# Reading a nanobody interface on an ASCH domain protein

The surface this nanobody covers combines strands bearing a tyrosine and charged side chains, the edges of short helices, and a loop containing tryptophan and glycines. It belongs to the target, an ASCH domain-containing protein from Bacillales. All structures and binding outcomes here are computed, not measured.

Target sequence: MKCLTIRQPWATLIALGEKQLETRSWQTAYRGELAIHAGMGIDTTACRQEPFKSALARHGFTVDNLPRGAIIATSRLAGCYEVTQAAADEGWPGGNELVFGDYAPGRYAWKLEDVTALARPIPAKGRLSFWEYPVLEGEQ

Starting nanobody: EVKLVESGGGLVQPGGSLRLSCAASGSISIFFFMGWYRQTPGKQRDLVADIFGSSNTNYGDSVKGRFTISRDNTKNTVYLQMNSLKPEDTAVYYCYGFDSYLRKYWGQGTQVTVSS

Predicted structure:
């Protein structure tokens, strides 16, 4: 199972559908299933500021109850798009999404679709970039 | 009010080609993403292709190399050139667009049938 580690509260915002794009300095040709792993790191300042605080609170989350060190959702990496100067000049993306990522021109927006929060997070140690979590199937 | 209107569907023989188009109409809505999904009976909609801005393209695996998405930003219109069509490409093709707030809009769909 291919995984991506994301700091809190951004990992939980993705799992909740409050954040639909993940921004990175690097592009990828990978498309398909992508597990969202919440790292051990929490930005506590972000958690206490708007719009993060309200977005989390709509779902019963605070800085104190965010999952850490675990796979918390599954998703599908549906696209990877370079942020252009034209898009930035036109105010893309709008709303909270802009605050929830780094949309400097030349960075990449990764479109995540079919995001499903896990009923039971899977404890795991995260890694940089894409990494593989062993999946327990009938033939492991 | 924003509307997406597809055209260009129809019946074609295997190995043939079709060109779909989708025009956005309505107020001043700007779509940063435009593209196509397709759906066969009893299945969920599958991504065919989309385009961000004028040249950032993305394709589903089953159509890569055969289909080409393009866009005319001055007309807020997206095109899908479908070449080397196969029976498994038979589906209803839905135009879609995402605005700057990532709100998704759908067209009414156009039938593509690939049959000898």
């Amino acid at each position: 199972m291919k995984c991506l580690t994301i700091r809190q509260p951004w990992a939980t915002l993705i799992a909740l559908g409050e954040k639909q794009l993940e921004t990175r300095s690097w592009q990828t040709a990978y498309r398909g299933e992508l597990a969202i792993h919440a790292g051990m790191g929490i930005d506590t300042t972000a958690c206490r500021q708007e719009p993060f605080k309200s977005a989390l609170a709509r779902h019963g989350f605070t800085v104190d109850n965010l999952p850490r060190g675990a796979i918390i959702a599954t998703s599908r990496l549906a696209g990877c798009y370079e942020v252009t100067q034209a898009a930035a000049d036109e105010g893309w993306p709008g709303g909270n999404e802009l605050v929830f990522g780094d949309y400097a021109p030349g960075r990449y927006a990764w479109k995540l679709e079919d995001v499903t929060a896990l009923a039971r997070p899977i404890p795991a140690k995260g890694r940089l970039s894409f990494w593989e979590y062993p999946v327990l199937e009938g033939e492991q | 009010e924003v509307k997406l209107v597809e055209s260009g569907g129809g019946l074609v023989q295997p190995g043939g080609s079709l060109r779909l188009s989708c025009a956005a109409s309505g107020s001043i809505s700007i779509f940063f993403f435009m593209g196509w999904y397709r759906q066969t009976p009893g299945k969920q909609r599958d991504l065919v292709a989309d385009i961000f801005g004028s040249s950032n393209t993305n394709y589903g695996d089953s159509v890569k190399g055969r289909f080409t998405i393009s866009r005319d930003n001055t007309k807020n219109t997206v095109y899908l050139q479908m070449n080397s069509l196969k029976p498994e490409d038979t589906a209803v093709y839905y135009c879609y667009g995402f605005d700057s707030y990532l709100r998704k809009y759908w067209g009414q769909g156009t039938q593509v049938t690939v049959s000898s």

Numbering runs sequentially along each chain, without an antibody numbering scheme. Each step makes replacements in the baseline, the best nanobody so far, and is judged against it.

## 1. Binder positions 33, 52 and 58

What happens with isoleucine in place of Phe33, methionine in place of Phe52 and threonine in place of Asn58?

The variant underperforms badly in silico and has no reliable pose. In the baseline, both phenylalanines pack against the target's Tyr81 and Trp92, while Asn58 hydrogen-bonds to its Arg31, Tyr81 and Ala78 backbone. Losing flat rings and an amide together plausibly undermines this patch.

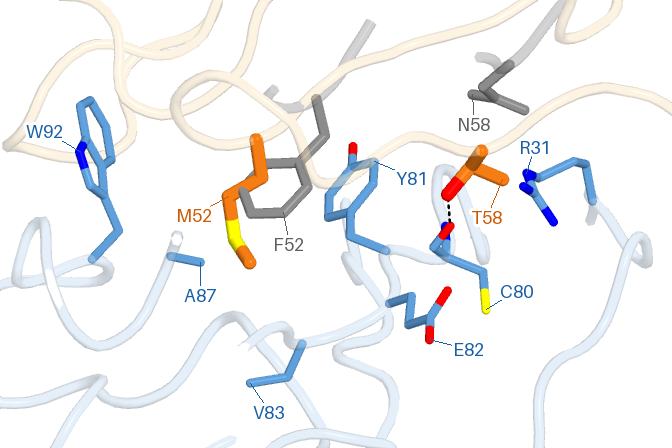
Met52 and Thr58 near the target's Arg31, Tyr81 and Trp92, with old side chains gray, new ones orange and target residues blue. In every panel, a dashed line is a polar contact in that particular model; the text goes by what most predictions agree on, which may be fewer bonds.

## 2. Binder positions 32, 56 and 96

How does the nanobody fare with tyrosine in place of Phe32, alanine in place of Asn56 and arginine in place of Tyr96?

The modelled interaction gets much weaker, and its geometry becomes uncertain. Phe32 in CDR1 normally rests on the target's Ala87, Glu90 and Trp92. Alanine cannot reproduce Asn56's side-chain bonding near the target's Glu82 backbone, and arginine may repel the target's Lys111, Tyr96's hydrogen-bond partner.

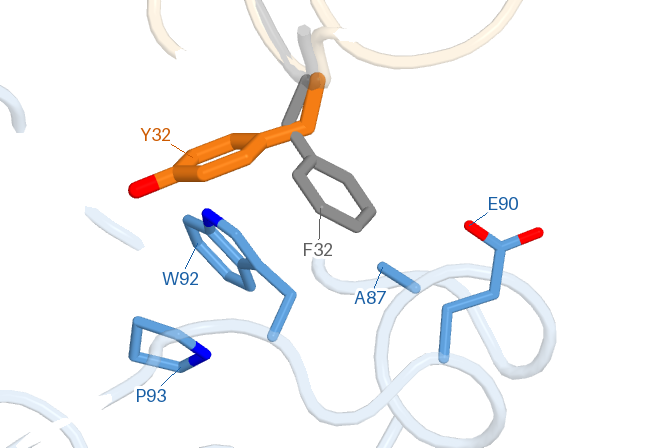
Tyr32 overlaid on the baseline pose beside the target's Ala87, Glu90 and Trp92.

## 3. Binder positions 33, 52 and 102

What follows from leucine in place of Phe33, lysine in place of Phe52 and tyrosine in place of Leu102?

This design falls far behind in silico, with no dependable placement. The rings against the target's Tyr81 and Trp92 are gone, one exchanged for a charge that may be costly to bury. Tyrosine also adds bulk where Leu102 meets the target's Gln20, Leu21 and Glu97.

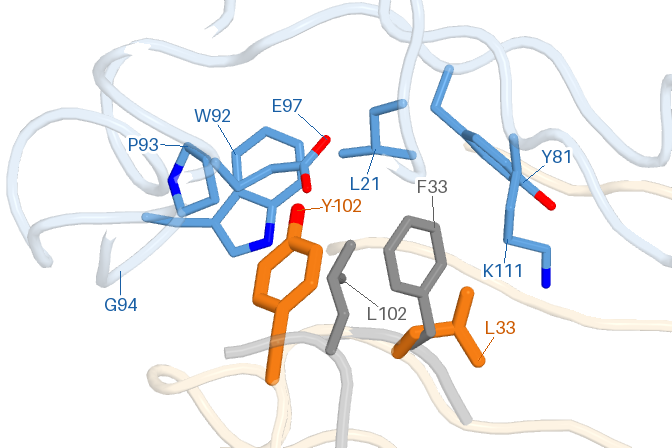
Tyr102 and Leu33 overlaid on the baseline pose near the target's Leu21, Tyr81 and Trp92.

## 4. Binder positions 52, 58 and 100

What about arginine in place of Phe52, tyrosine in place of Asn58 and histidine in place of Ser100?

The combination underperforms in silico and lacks a trustworthy pose. Arginine brings charge to a hydrophobic contact, and tyrosine probably cannot mimic Asn58's compact hydrogen bonding. Ser100 bonds to the target's Gly94 backbone to backbone, so histidine's effect is harder to infer.

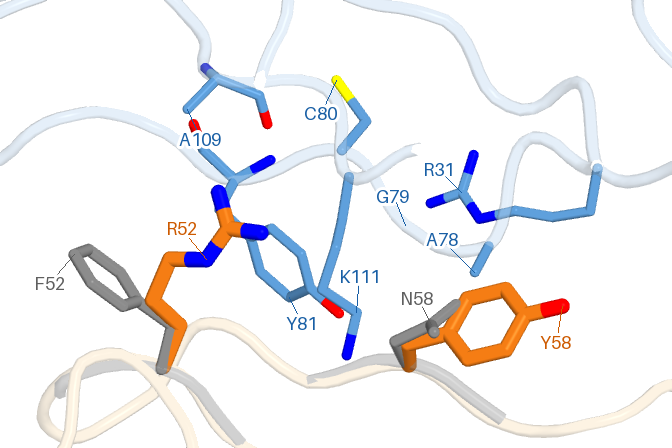
Arg52 and Tyr58 overlaid on the baseline pose near the target's Arg31, Ala78 and Tyr81.

## 5. Binder positions 54, 101 and 102

How does the design respond to lysine in place of Ser54, asparagine in place of Tyr101 and methionine in place of Leu102?

The modelled interaction gets stronger, and all these replacements enter the baseline. Where Tyr101 leans on the target's Gly94, asparagine hydrogen-bonds to the neighbouring Gly95 backbone. Met102 keeps the packing on the target's Leu21 and Glu97 and adds a backbone hydrogen bond to its Gln20. The binder's Phe33 also gains packing on the target's Lys111.

Position 54 makes no lasting contact either way, so a better CDR3 fit is the likelier explanation.

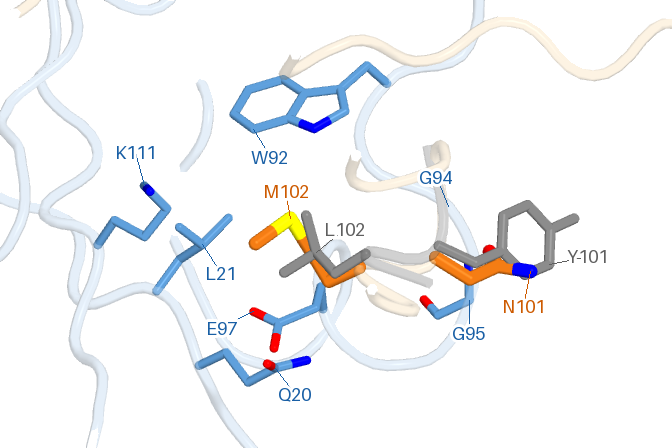
Met102 and Asn101 beside the target's Gln20, Leu21, Gly95 and Glu97.

## 6. Binder positions 29 and 98

What comes of phenylalanine in place of Ser29 and glutamine in place of Phe98?

The pair outperforms the baseline in silico and is carried forward. Phe98 only grazes the target's Gln20, Lys111 and Glu113, whereas glutamine hydrogen-bonds to that lysine. A polar group seems suited to this charged patch, although position 29, with no consistent contact before or after, could contribute indirectly. The Phe33 and Met102 contacts gained in step 5 disappear.

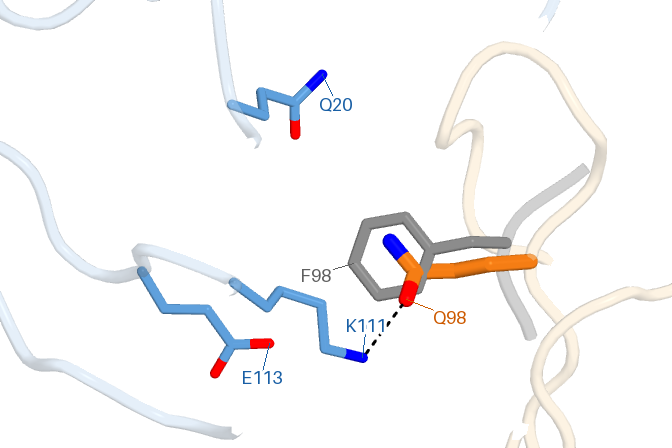
Gln98 among the target's Gln20, Lys111 and Glu113.

## 7. Binder positions 30, 33 and 58

What results from valine in place of Ile30, tyrosine in place of Phe33 and arginine in place of Asn58?

Predicted binding weakens sharply, and no convincing pose emerges. Ile30 only brushes the target's Glu90, making the other replacements likelier causes. Tyrosine adds a hydroxyl to a closely packed ring, while arginine puts a long, positive side chain near the target's Arg31.

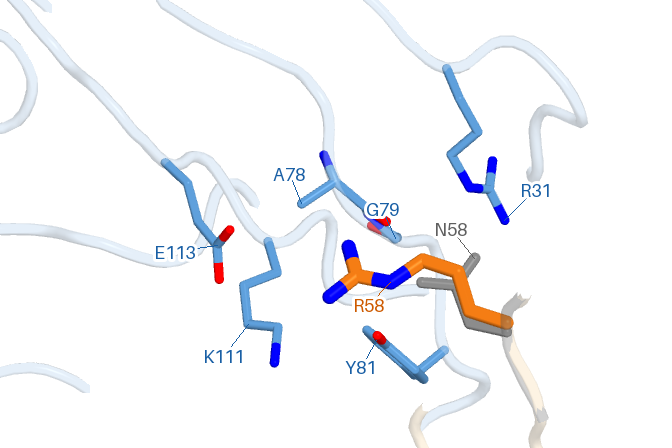
Arg58 overlaid on the baseline pose near the target's Arg31, Ala78 and Tyr81.

## 8. Binder positions 96 and 100

What is the effect of phenylalanine in place of Tyr96 and glutamate in place of Ser100?

The modelled interaction gets far weaker. Without its hydroxyl, residue 96 loses the hydrogen bond to the target's Lys111 and hardly reaches it. Glu100 keeps the backbone bond to the target's Gly94 and adds packing there. Elsewhere, the binder's Lys75 loses a salt bridge to the target's Glu90, and Asn101 loses its bond to the target's Gly95. The added packing apparently cannot offset these polar losses.

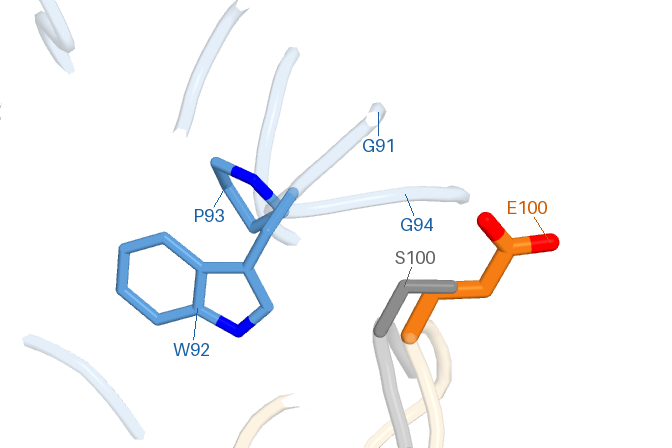
Glu100 beside the target's Trp92, Pro93 and Gly94.

## 9. Binder positions 33, 50 and 104

How do arginine in place of Phe33, phenylalanine in place of Asp50 and glutamate in place of Lys104 play out?

They underperform severely in silico, leaving the pose unresolved. In the baseline, Asp50 hydrogen-bonds to the target's Tyr81 and forms a salt bridge with its Lys111, while Lys104 pairs with its Glu113. Removing one charge and reversing the other probably spoils this complementarity, and Phe33's ring goes too.

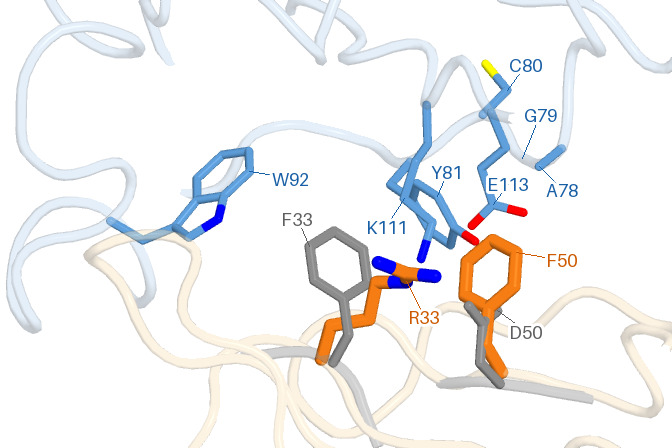
Arg33 and Phe50 overlaid on the baseline pose near the target's Tyr81, Trp92 and Lys111.

## 10. Binder positions 32 and 100

Where do threonine in place of Phe32 and tyrosine in place of Ser100 lead?

The modelled interaction is much weaker, with no credible docking arrangement. Threonine offers less surface to the target's Glu90 and Trp92 than Phe32 does, and tyrosine may crowd the backbone contact at its Gly94. Either could be responsible.

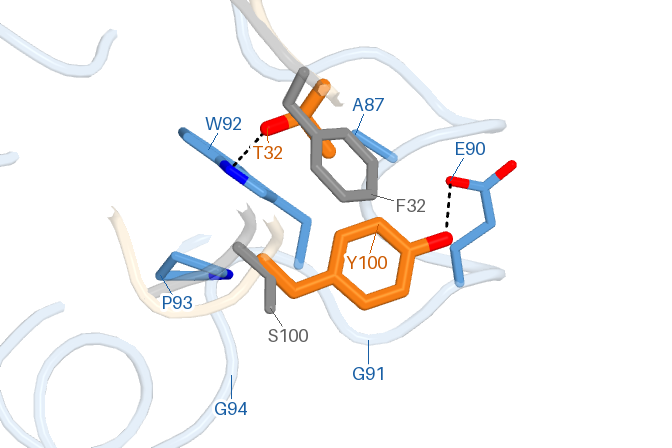
Tyr100 and Thr32 near the target's Glu90, Trp92 and Gly94.

## 11. Binder positions 54, 98 and 102

What changes with glycine in place of Lys54, phenylalanine in place of Gln98 and leucine in place of Met102?

The variant underperforms by a wide margin in silico and cannot be placed reliably. Phenylalanine cannot make Gln98's hydrogen bond to the target's Lys111, and glycine may loosen CDR2. Yet Phe98 and Leu102 both occur in the starting design, so the contacts do not fully explain a drop this large.

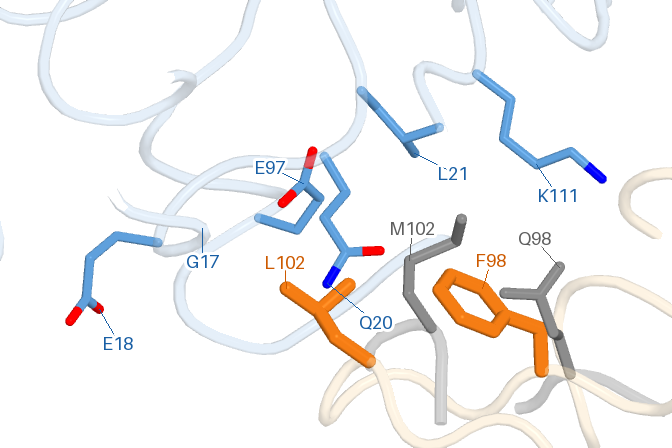
Leu102 and Phe98 near the target's Gln20, Leu21 and Lys111.

## 12. Binder positions 32, 33 and 50

What do glycine in place of Phe32, tyrosine in place of Phe33 and glycine in place of Asp50 do?

Computed binding drops steeply, and the pose is indeterminate. The glycines remove a ring from the target's Trp92 and a carboxylate from its Tyr81 and Lys111. Those losses could mask whatever Tyr33 does.

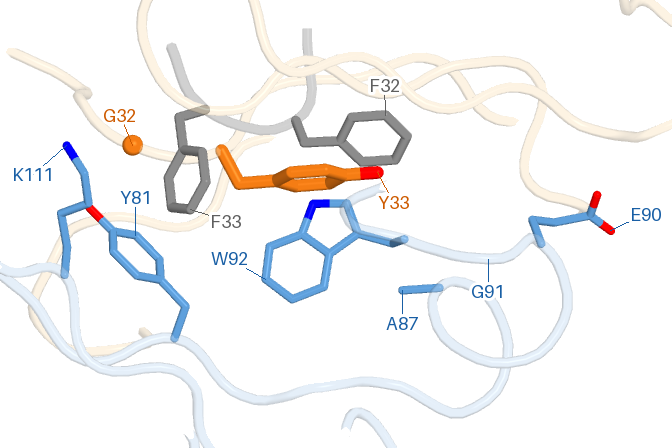
Tyr33 and Gly32 near the target's Tyr81, Glu90 and Trp92.

## 13. Binder positions 52, 58 and 101

How does the interface take tyrosine in place of Phe52, aspartate in place of Asn58 and arginine in place of Asn101?

The modelled interaction weakens greatly, without a well-defined pose. Aspartate resembles asparagine but lacks the side-chain donor for a backbone carbonyl, as at the target's Ala78. Tyr52 must also accommodate a hydroxyl near the target's Tyr81, Ala87 and Trp92, and Asn101's bond to its Gly95 is put at risk.

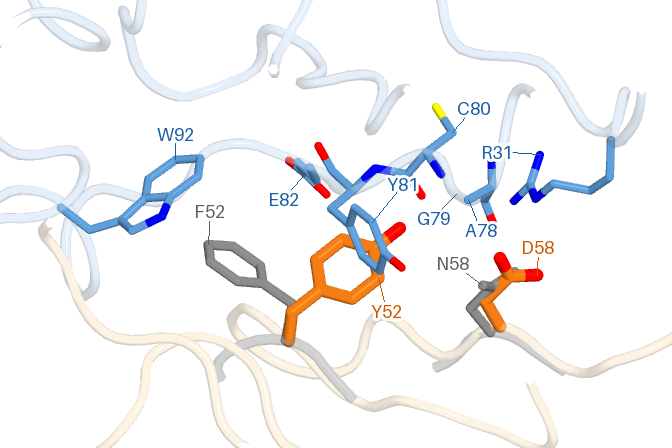
Asp58 and Tyr52 overlaid on the baseline pose near the target's Arg31, Tyr81 and Trp92.

## 14. Binder positions 30, 58 and 101

What happens given asparagine in place of Ile30, histidine in place of Asn58 and serine in place of Asn101?

This set trails the baseline badly in silico, and its placement is uncertain. Histidine can donate and accept hydrogen bonds, but its ring may miss the geometry Asn58 achieves. Serine may be too short to reach the target's Gly95, while position 30 has little contact to lose.

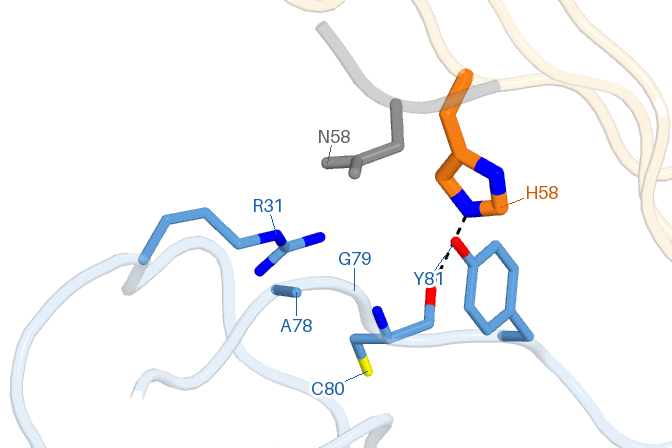
His58 beside the target's Arg31, Ala78 and Tyr81.

## 15. Binder positions 30 and 32

What is the result of leucine in place of Ile30 and isoleucine in place of Phe32?

The design strongly underperforms in silico and yields no dependable pose. Both positions stay hydrophobic, and Ile30 is peripheral. This suggests that shape matters at position 32, where a branched chain may fit the target's Trp92 less well than a flat ring.

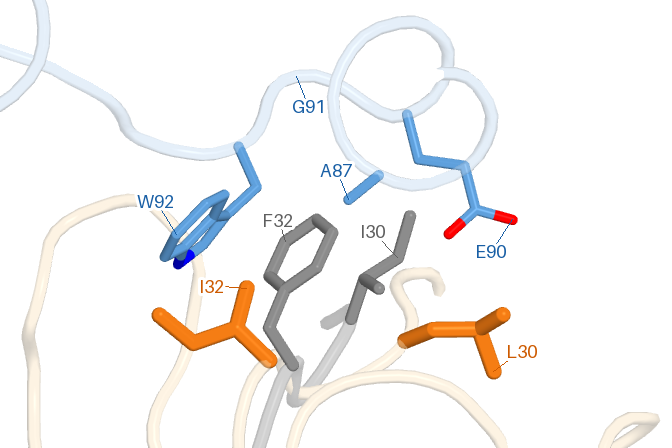
Ile32 and Leu30 overlaid on the baseline pose near the target's Glu90 and Trp92.

## 16. Binder positions 98, 100 and 101

How does the nanobody do with tyrosine in place of Gln98, alanine in place of Ser100 and arginine in place of Asn101?

The modelled interaction gets stronger, making this the new baseline. Tyr98 trades glutamine's hydrogen bond to the target's Lys111 for packing on that residue and a hydrogen bond to its Glu113. Ala100 keeps the backbone bond to the target's Gly94, and Arg101 packs on that glycine instead of bonding to Gly95.

The binder's Tyr37 gains a hydrogen bond to the target's Arg76, and the contacts lost in step 6 return. Tyrosine's ring and hydroxyl together plausibly help, though credit cannot be divided. Arg101's presence here suggests that step 13 suffers from its other replacements.

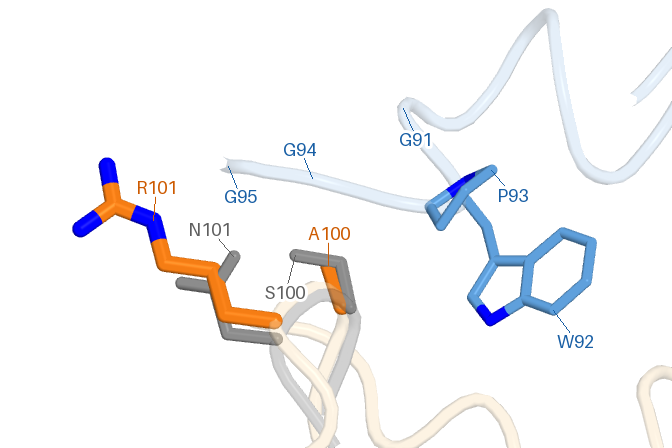
Ala100 and Arg101 beside the target's Trp92, Gly94 and Gly95.

## 17. Binder positions 32, 96 and 98

What follows with proline in place of Phe32, glutamate in place of Tyr96 and leucine in place of Tyr98?

The variant underperforms heavily in silico, with no reliable pose. Proline removes an aromatic contact with the target's Trp92 and may distort CDR1, while leucine cannot hydrogen-bond to its Glu113. Glutamate might pair with the target's Lys111, but any benefit is insufficient.

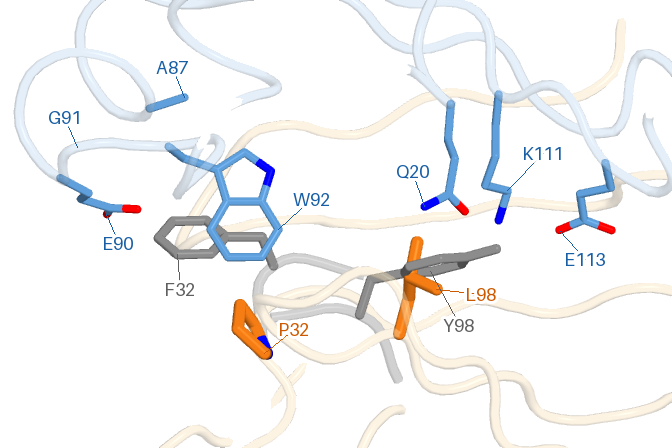
Pro32 and Leu98 near the target's Trp92, Lys111 and Glu113.

## What the target asks of a binder

The best design comes from step 16 and carries Phe29, Lys54, Tyr98, Ala100, Arg101 and Met102. It far outperforms the starting nanobody in silico, with a confidently predicted interface.

Final nanobody: EVKLVESGGGLVQPGGSLRLSCAASGSIFIFFFMGWYRQTPGKQRDLVADIFGKSNTNYGDSVKGRFTISRDNTKNTVYLQMNSLKPEDTAVYYCYGYDARMRKYWGQGTQVTVSS

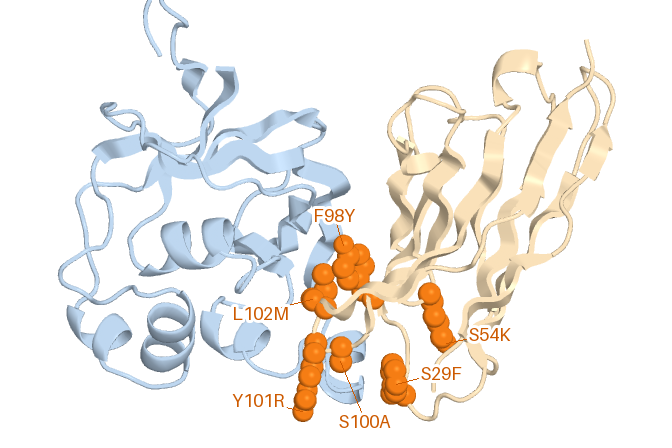
The final complex, with the target pale blue, the binder pale orange and side chains that differ from the start as orange spheres.

The predictions favor phenylalanines at binder positions 32, 33 and 52, gathered around the target's Trp92 and Tyr81. Beside them, they favor the carboxylate of Asp50 and the amides of Asn56 and Asn58, which engage the target's Tyr81 and nearby polar groups.

Around the target's Lys111 and Glu113, the preferred binder offers hydrogen-bonding tyrosines at 37, 96 and 98, plus a positive charge at 104. A small residue at 100 suits the backbone bond to the target's Gly94, and methionine at 102 covers its Leu21. Position 101 accepts varied side chains.

Because replacements always come in groups, individual preferences remain inferences. Still, the predictions favor refining CDR3 while avoiding changes to the phenylalanine cluster or Asn58, loss of the salt bridges or Tyr96's hydroxyl, and bulky side chains at 100.